User: The target is the DUF433 domain-containing protein from Uabimicrobium amorphum: MLATEYPHLTTKNGAIIIENTRFKVIDIVECYLAYGWSPDEIHRQYPFLTKSQICSAMAYYHDNEQKIHEQILADTEEIERRRKNSKQITRTELLARMKK

The starting design is a 94-residue minibinder: SKLTKKEILLQKIEKLLIKLQPRLARLVRVSKSKKAKETIKEAKEFKKKFDKRFEEFKENLKKVDEEEIEEDVKLLEDVVDYVESKFLKFKKAN

This is the structural model for those sequences.
């Protein structure tokens, strides 16, 4: 059995990441789902990632679509929990701080 | 291996910038309204500004004030929170 069925990928803190980067597979997948970016386009957006790394992440996604979609849903639920009782910064406040 | 405080803060900025792009992607997926498009455009401009500052910090880390990096971390956290809040608002409206 190959130790790295998906080259460039590893598990860290329960997430599947591109090894030696801070990119999760889910981060790449979300852009693919939103924009329809090809590996070429993802590479243009993130030149520090190789196409090999990107293609491995996409291969993992297509082999594990349901699992990854479940992780996206779980992450959405976590955002909902975290935001439920949090004060929301207003747009005006944010723009004022960004003018520095 | 030991990281300086500035290096730790820079890593935080990197994590936040990496997180921001898929959060924008979620917003794109949930709403096509004019208000959502304006939010996306505005947040993309914020991200561009921080992407540039991140590169400047990396190139000049010894000269950059630690407090300047700390402020950028907090501002980026607020931008991510803002985008998440808008995502939930637009998701709920759909």
């Amino acid at each position: 059995m190959l130790a790295t069925e998906y080259p460039h990928l590893t598990t860290k803190n329960g997430a599947i990441i591109i090894e030696n980067t801070r990119f999760k597979v889910i981060d790449i997948v979300e852009c693919y789902l939103a924009y329809g970016w090809s590996p070429d386009e993802i590479h243009r957006q993130y030149p520090f990632l190789t196409k090999s790394q990107i293609c491995s992440a996409m291969a993992y996604y297509h082999d594990n679509e349901q699992k990854i979609h479940e992780q996206i849903l779980a992450d959405t639920e976590e955002i909902e929990r975290r935001r439920k009782n949090s004060k929301q910064i207003t747009r005006t406040e944010l723009l004022a701080r960004m003018k520095k | 291996s030991k990281l300086t405080k500035k290096e730790i803060l820079l890593q935080k900025i990197e994590k936040l910038l990496i997180k921001l792009q898929p959060r924008l992607a979620r917003l794109v997926r949930v709403s096509k309204s004019k208000k959502a498009k304006e939010t996306i455009k505005e947040a993309k401009e914020f991200k561009k500004k921080f992407d540039k500052r991140f590169e400047e910090f990396k190139e000049n880390l010894k000269k950059v004030d630690e407090e300047e990096i700390e402020e950028d971390v907090k501002l980026l956290e607020d931008v991510v929170d803002y985008v998440e809040s808008k995502f939930l608002k637009f998701k709920k409206a759909n």

Where do they meet?

Model: Binder helix 1 lies across the target's Arg22, Phe23 and the helix spanning Asp27 to Tyr35, and reaches Asp75. Helix 3 follows the target from Thr76 to Arg97, while helix 2 meets its Arg91 to Met98. The structures are models, so every effect on binding is a prediction rather than a measurement. Substitutions are always in the binder, and each mutant is compared with the reference, the best design so far.

User: What does Arg26→Leu + Arg29→His + Glu84→Phe do?

Model: Arg26 forms salt bridges with target Glu30 and Asp75 and a hydrogen bond with Thr76. Arg29 rests on target Leu33 and Ala34, and Glu84 pairs with target Arg82. The mutant ranks far worse, with no reliable placement on the target. Neither leucine nor phenylalanine can replace those charge pairs, which may explain it.

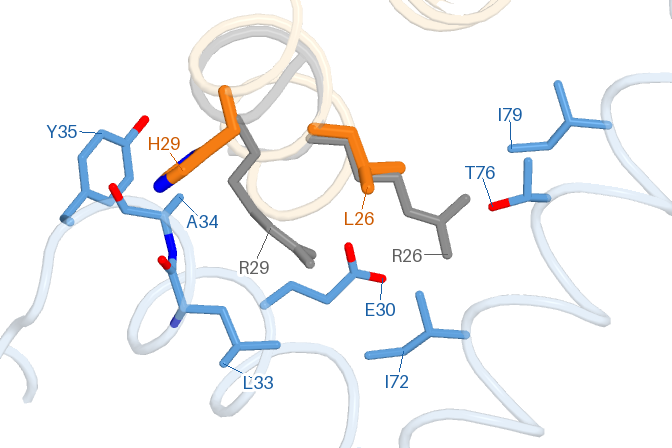
Arg26→Leu and Arg29→His overlaid on the reference pose near target Glu30, Leu33 and Ala34, with old side chains gray, new ones orange and target residues blue. Only one of the repeated predictions is pictured each time, with dashes for its possible hydrogen bonds; the discussion ignores those that don't recur across predictions.

User: And Glu14→Arg + Arg26→Leu + Phe50→Leu?

Model: Glu14 pairs with target Arg22, Arg26 holds its polar network, and Phe50 touches target Met98. This comes out far behind in the prediction, without a dependable pose. Leu26 is again a suspect, though Arg14 would also face a like charge.

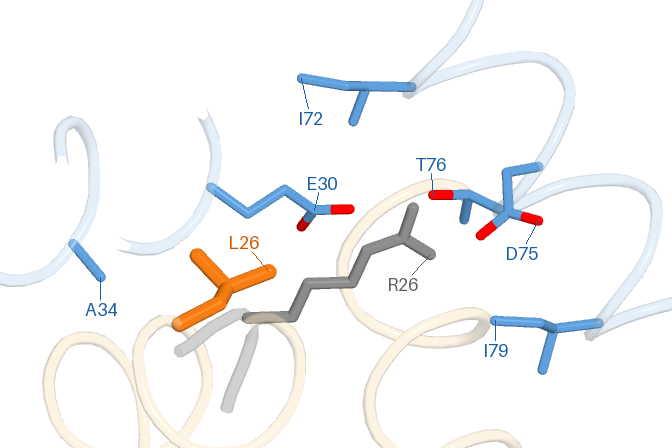
Arg26→Leu overlaid on the reference pose near target Glu30, Asp75 and Thr76.

User: What about Phe50→His + Tyr82→Pro + Leu88→Phe + Lys91→Trp?

Model: On the target, Phe50 meets Met98, Tyr82 covers Arg91 and Leu94, Leu88 sits against Ile79, Glu80 and Arg83, and Lys91 pairs with Glu80. The mutant is far less likely to bind, by the model, and its position is uncertain. Proline may disrupt helix 3, and the new rings could crowd the interface.

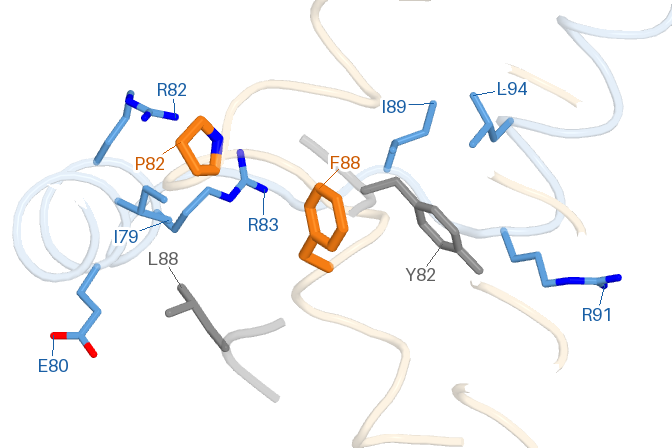
Leu88→Phe and Tyr82→Pro overlaid on the reference pose near target Ile79, Arg83 and Leu94.

User: How does Ile18→Glu + Asp78→Arg fare?

Model: Ile18 lies against target Arg22 and Phe23, while Asp78 touches target Ile89 and pairs with Arg97. The combination is predicted to weaken binding. Glu18 contacts target Phe23 and Phe48, a poor chemical match for an acid. Arg78 keeps the Ile89 contact but probably repels target Arg97.

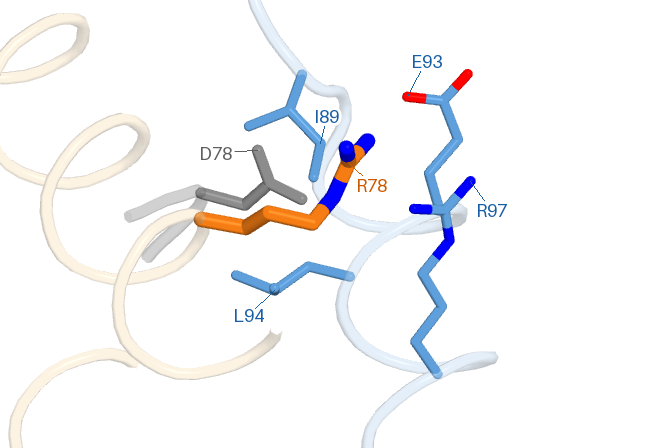
Asp78→Arg beside target Ile89 and Arg97.

User: What happens with Arg23→His + Ala25→Gly + Leu88→Ile + Lys91→Gln?

Model: Arg23 pairs with target Asp75, and Ala25 nestles against target Cys31 and Tyr35. Leu88 and Lys91 both meet target Glu80, the lysine through a salt bridge. It ranks worse. His23 and Gln91 only graze the target, and Ile88 misses target Arg83. The lost salt bridges plausibly outweigh new hydrogen bonds from Gly25 and Gln21 to target Tyr35.

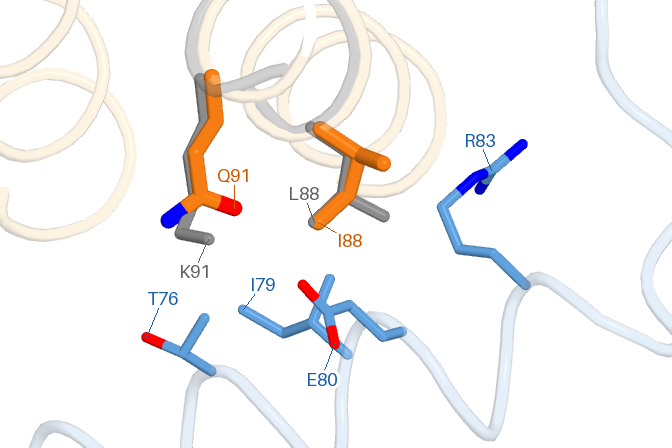
Leu88→Ile and Lys91→Gln near target Thr76, Ile79, Glu80 and Arg83.

User: And Leu75→Ala + Glu84→Leu + Leu88→Met?

Model: Leu75 leans on target Arg97. Glu84 and Leu88 both touch target Ile79, with Glu84 also bridging to Arg82. Predicted binding is much weaker, and no convincing complex emerges. Losing the acid at 84 echoes the first mutant, though other substitutions accompany it both times.

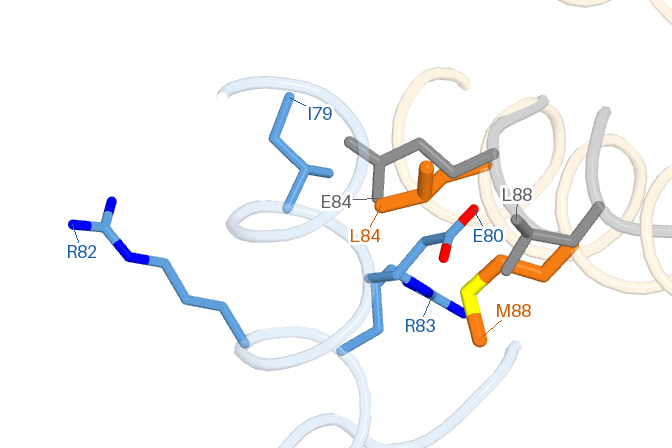
Leu88→Met and Glu84→Leu near target Ile79, Arg82 and Arg83.

User: What does Gln11→Asp + Phe50→Leu do?

Model: Gln11 hydrogen-bonds to target Arg22, and Phe50 rests on target Met98. This mutant comes out ahead in the prediction and becomes the reference. Asp11 forms a salt bridge with that arginine, while Leu50 preserves the methionine contact. The added charge pair is the likelier cause, although the two are not tested separately.

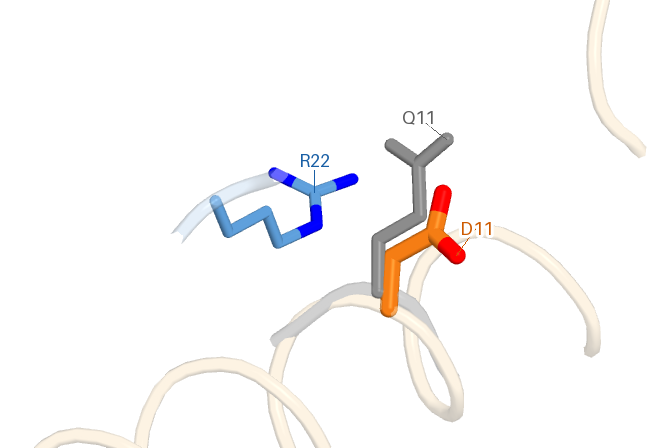
Gln11→Asp beside target Arg22.

User: How about Lys19→Ala + Arg26→Tyr + Leu50→Tyr + Leu88→Glu?

Model: On the target side, Lys19 is near the like-charged Arg82, Arg26 bridges Glu30 and Asp75, Leu50 touches Met98, and Leu88 meets Ile79, Glu80 and Arg83. The result ranks far worse and has no trustworthy pose. Tyrosine may fit poorly between the acids, and Glu88 would approach target Glu80.

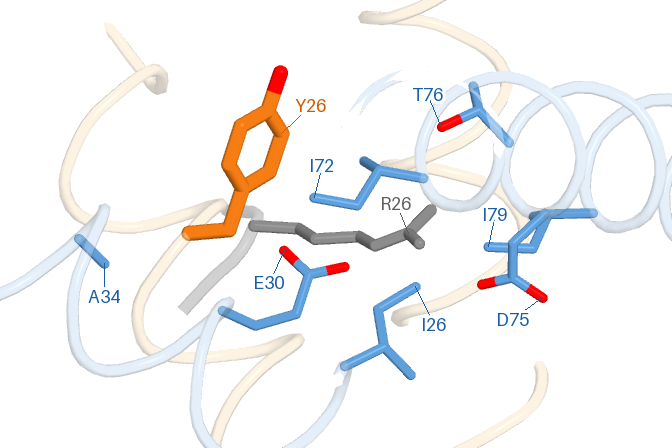
Arg26→Tyr overlaid on the reference pose near target Glu30, Asp75 and Thr76.

User: And Pro22→Lys + Phe46→Trp + Val79→Tyr + Glu84→Met?

Model: Pro22 lies against target Asp27 and Glu30. Phe46 covers target Leu94, Leu95 and Met98, Val79 brushes that same Leu94, and Glu84 pairs with target Arg82. By the model, binding is far less likely, with no settled arrangement. Larger rings could crowd target Leu94, and the acid at 84 is missing again.

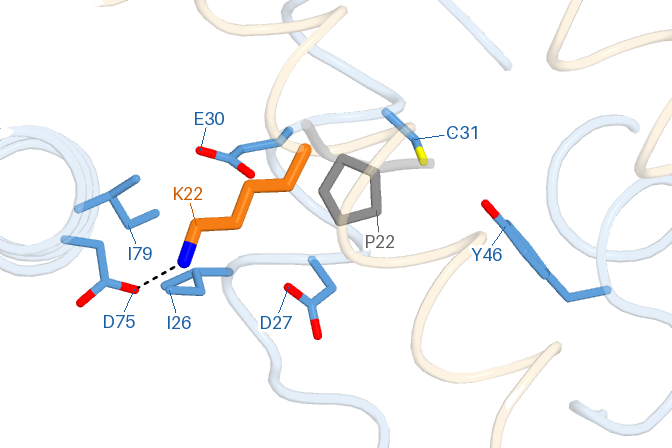
Pro22→Lys near target Asp27 and Glu30.

User: What comes of Pro22→Thr + Arg29→Tyr?

Model: Pro22 touches target Asp27 and Glu30. In this reference, Arg29 pairs with target Glu30 as well as resting on Leu33 and Ala34. The mutant falls behind in the prediction. Thr22 gains a hydrogen bond to target Asp27, but Tyr29 retains only Ala34, which may cost more than threonine adds.

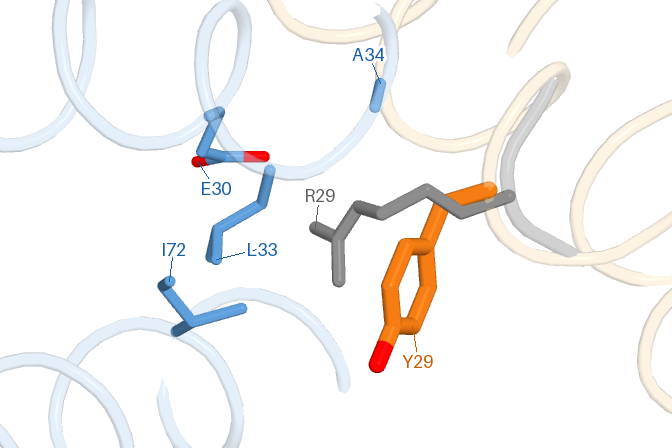
Arg29→Tyr near target Glu30, Leu33 and Ala34.

User: What about Leu24→Ile + Arg26→Gln + Ser85→Thr + Leu88→Val?

Model: Leu24 grazes target Tyr35, and Ser85 grazes target Arg83 and Gln88. Arg26 bridges the target's two acids, and Leu88 meets target Ile79, Glu80 and Arg83. It ranks about the same, so the reference stays. Gln26 still hydrogen-bonds to target Glu30 and Asp75, suggesting that suitable hydrogen bonding can stand in for charge here. Thr85 gains a hydrogen bond to target Arg83, while Val88 loses Ile79, so gains and losses may also cancel.

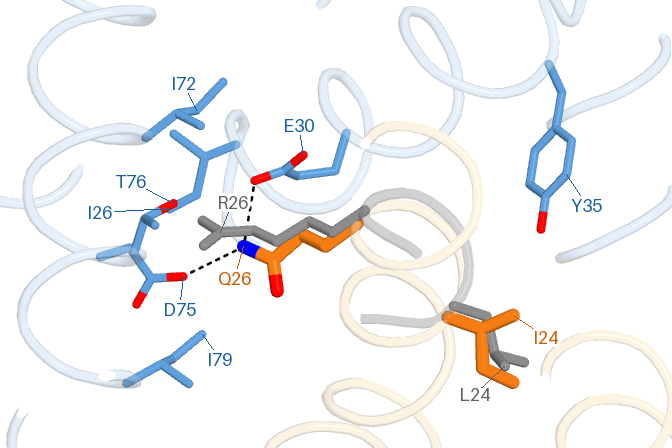
Arg26→Gln and Leu24→Ile near target Glu30, Tyr35 and Asp75.

User: And Arg23→Lys + Arg29→Gln + Leu88→Trp?

Model: Arg23 pairs with target Asp75, Arg29 pairs with target Glu30, and Leu88 sits by target Ile79 and Arg83. This is predicted to weaken binding greatly, leaving the pose unresolved. Tryptophan may be too bulky at 88, and Gln29 gives up a charge pair.

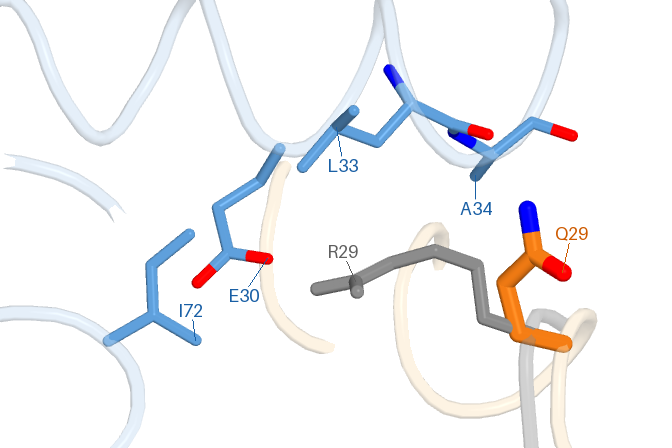
Arg29→Gln overlaid on the reference pose near target Glu30, Leu33 and Ala34.

User: How does Ile18→Met + Leu75→Trp + Asp78→Asn do?

Model: Ile18 touches target Arg22 and Phe23, Leu75 touches target Arg97 and Met98, and Asp78 bridges to that Arg97. It is less likely to bind, by the model. Met18 keeps the same partners and Trp75 adds target Leu94, but Leu50 loses target Met98. Asn78 forfeits the salt bridge, as Arg78 does, hinting that the acid matters.

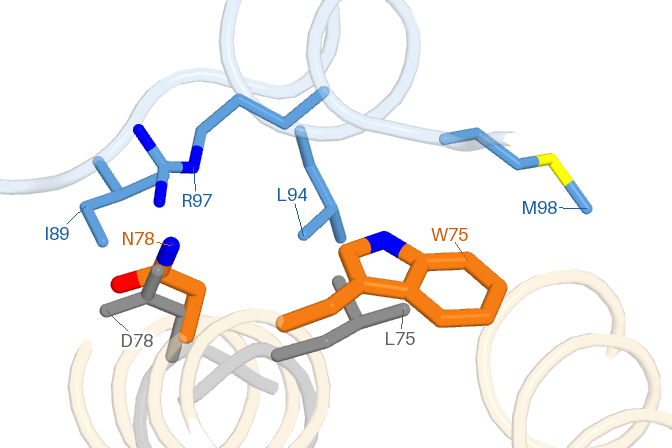
Leu75→Trp and Asp78→Asn near target Ile89, Leu94, Arg97 and Met98.

User: What does Gln21→Leu + Val28→Thr + Glu84→Arg do?

Model: Gln21 meets target Tyr46, Val28 rests on target Ala34 and Tyr35, and Glu84 pairs with target Arg82. The mutant comes out far behind in the prediction and cannot be placed with confidence. Arg84 would face the target's Arg82 and Arg83, making repulsion a reasonable guess.

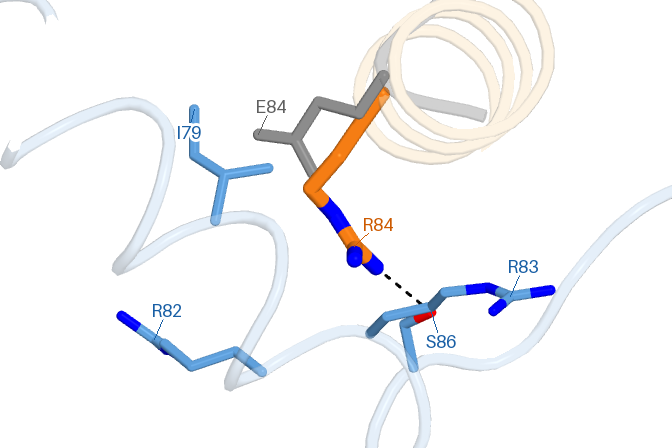
Glu84→Arg near target Ile79, Arg82 and Arg83.

User: And Phe46→Ala + Asp81→Asn + Ser85→Asp?

Model: Phe46 covers target Leu94, Leu95 and Met98. Asp81 pairs with target Arg83, which Ser85 only brushes. The mutant ranks better and is the new reference. Asp85 takes over the salt bridge and touches target Gln88, while Asn81 hydrogen-bonds to the same arginine. Ala46 keeps only target Met98, but Glu42 now reaches target Leu95. Better engagement of the arginine could be responsible, though no substitution is isolated.

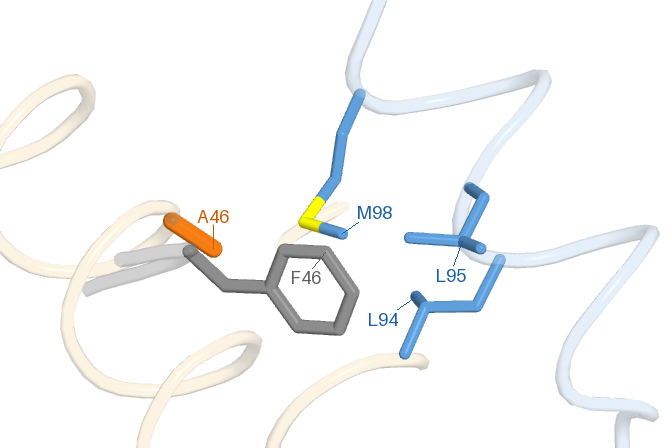
Phe46→Ala near target Leu94, Leu95 and Met98.

User: What about Lys19→Arg + Leu88→Thr + Lys91→Arg?

Model: Lys19 is near target Arg82, Leu88 contacts target Ile79, Glu80 and Arg83, and Lys91 pairs with that Glu80. Binding is predicted to weaken sharply. Arg19 has no lasting contact, Arg91 preserves the salt bridge, and Thr88 keeps only target Glu80. Lost nonpolar packing at 88 may contribute, but the contacts hardly explain so large a drop.

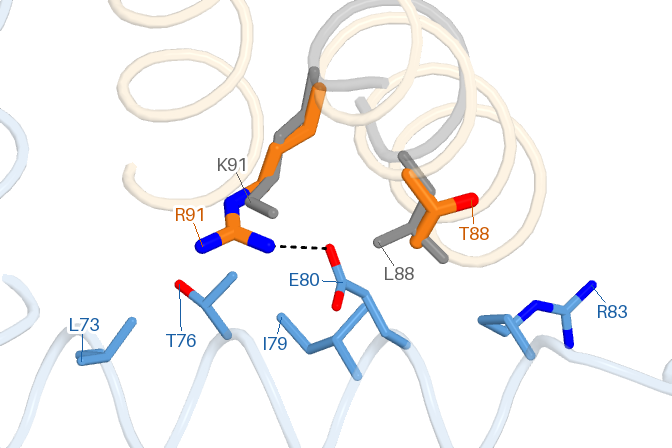
Lys91→Arg and Leu88→Thr near target Thr76, Ile79, Glu80 and Arg83.

User: How does Gln21→Met + Pro22→Lys fare?

Model: Gln21 touches target Cys31 and Tyr46, and Pro22 touches target Asp27 and Glu30. It comes out about level in the prediction, so the reference stands. Met21 adds target Phe23 and Asp27, and Lys22 forms a salt bridge with that aspartate. Meanwhile Arg29 loses its bridge to target Glu30 and Ala25 its contact with target Cys31, perhaps offsetting the gains.

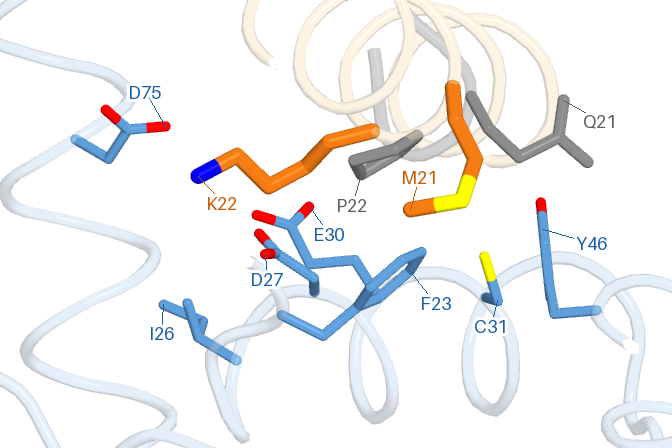
Gln21→Met and Pro22→Lys near target Phe23, Asp27, Glu30 and Tyr46.

User: And Lys15→Asp + Pro22→Lys + Leu61→Pro + Phe87→Ile?

Model: Lys15 lies against target Arg22, Pro22 against target Asp27 and Glu30, and Phe87 against target Thr76. Leu61 sits in a loop with no stable target contact. This mutant is more likely to bind, by the model, and becomes the reference. Asp15 pairs with target Arg22 and Lys22 with target Asp27, although Glu14 and Arg29 lose their salt bridges. Pro61 and Ile87 make no persistent contact. Since Lys22 brings no net gain alongside Met21, the charge reversal at 15 is a plausible contributor.

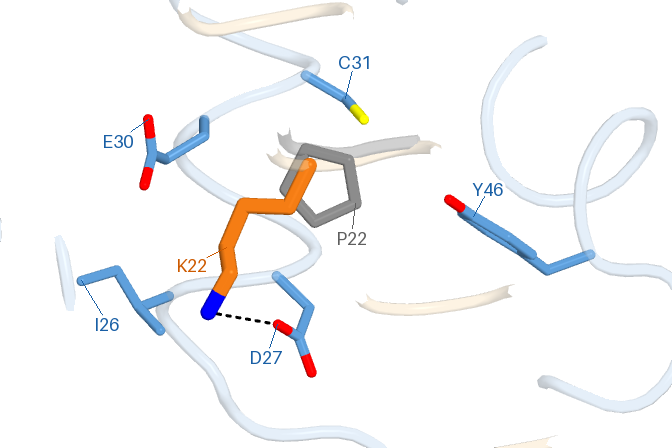
Pro22→Lys near target Ile26, Asp27 and Glu30.

User: Which design is best overall?

Model: That last mutant, which ranks far better than the start and has a confidently predicted interface. It carries Gln11→Asp + Lys15→Asp + Pro22→Lys + Phe46→Ala + Phe50→Leu + Leu61→Pro + Asp81→Asn + Ser85→Asp + Phe87→Ile.

Its sequence is: SKLTKKEILLDKIEDLLIKLQKRLARLVRVSKSKKAKETIKEAKEAKKKLDKRFEEFKENPKKVDEEEIEEDVKLLEDVVNYVEDKILKFKKAN

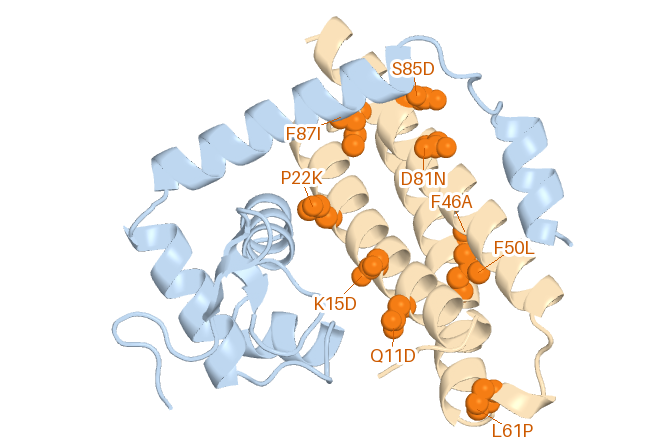
The final complex, with the target pale blue, the binder pale orange and side chains that differ from the start as orange spheres.

User: So what does this target want from a binder?

Model: The predictions favor matching its charges patch by patch, although grouped substitutions leave individual credit uncertain. Acids suit binder positions 11 and 15 around target Arg22, and positions 78, 84 and 85, facing target Arg97, Arg82 and Arg83 respectively. The target's Asp27, Glu30 and Asp75 suit basic side chains at binder positions 22, 23 and 26, with glutamine apparently tolerated at 26.

Among the packing contacts, the favored designs keep Ile18 on target Phe23, Ala25 and Val28 by target Tyr35, Arg29 on target Leu33, Tyr82 on target Leu94, and Leu88 on target Ile79. Large rings appear unnecessary at binder positions 46 and 50.

The predictions argue against leucine or tyrosine at 26, removing the acid at 78 or 84, bulky or polar replacements at 88, and proline within helix 3.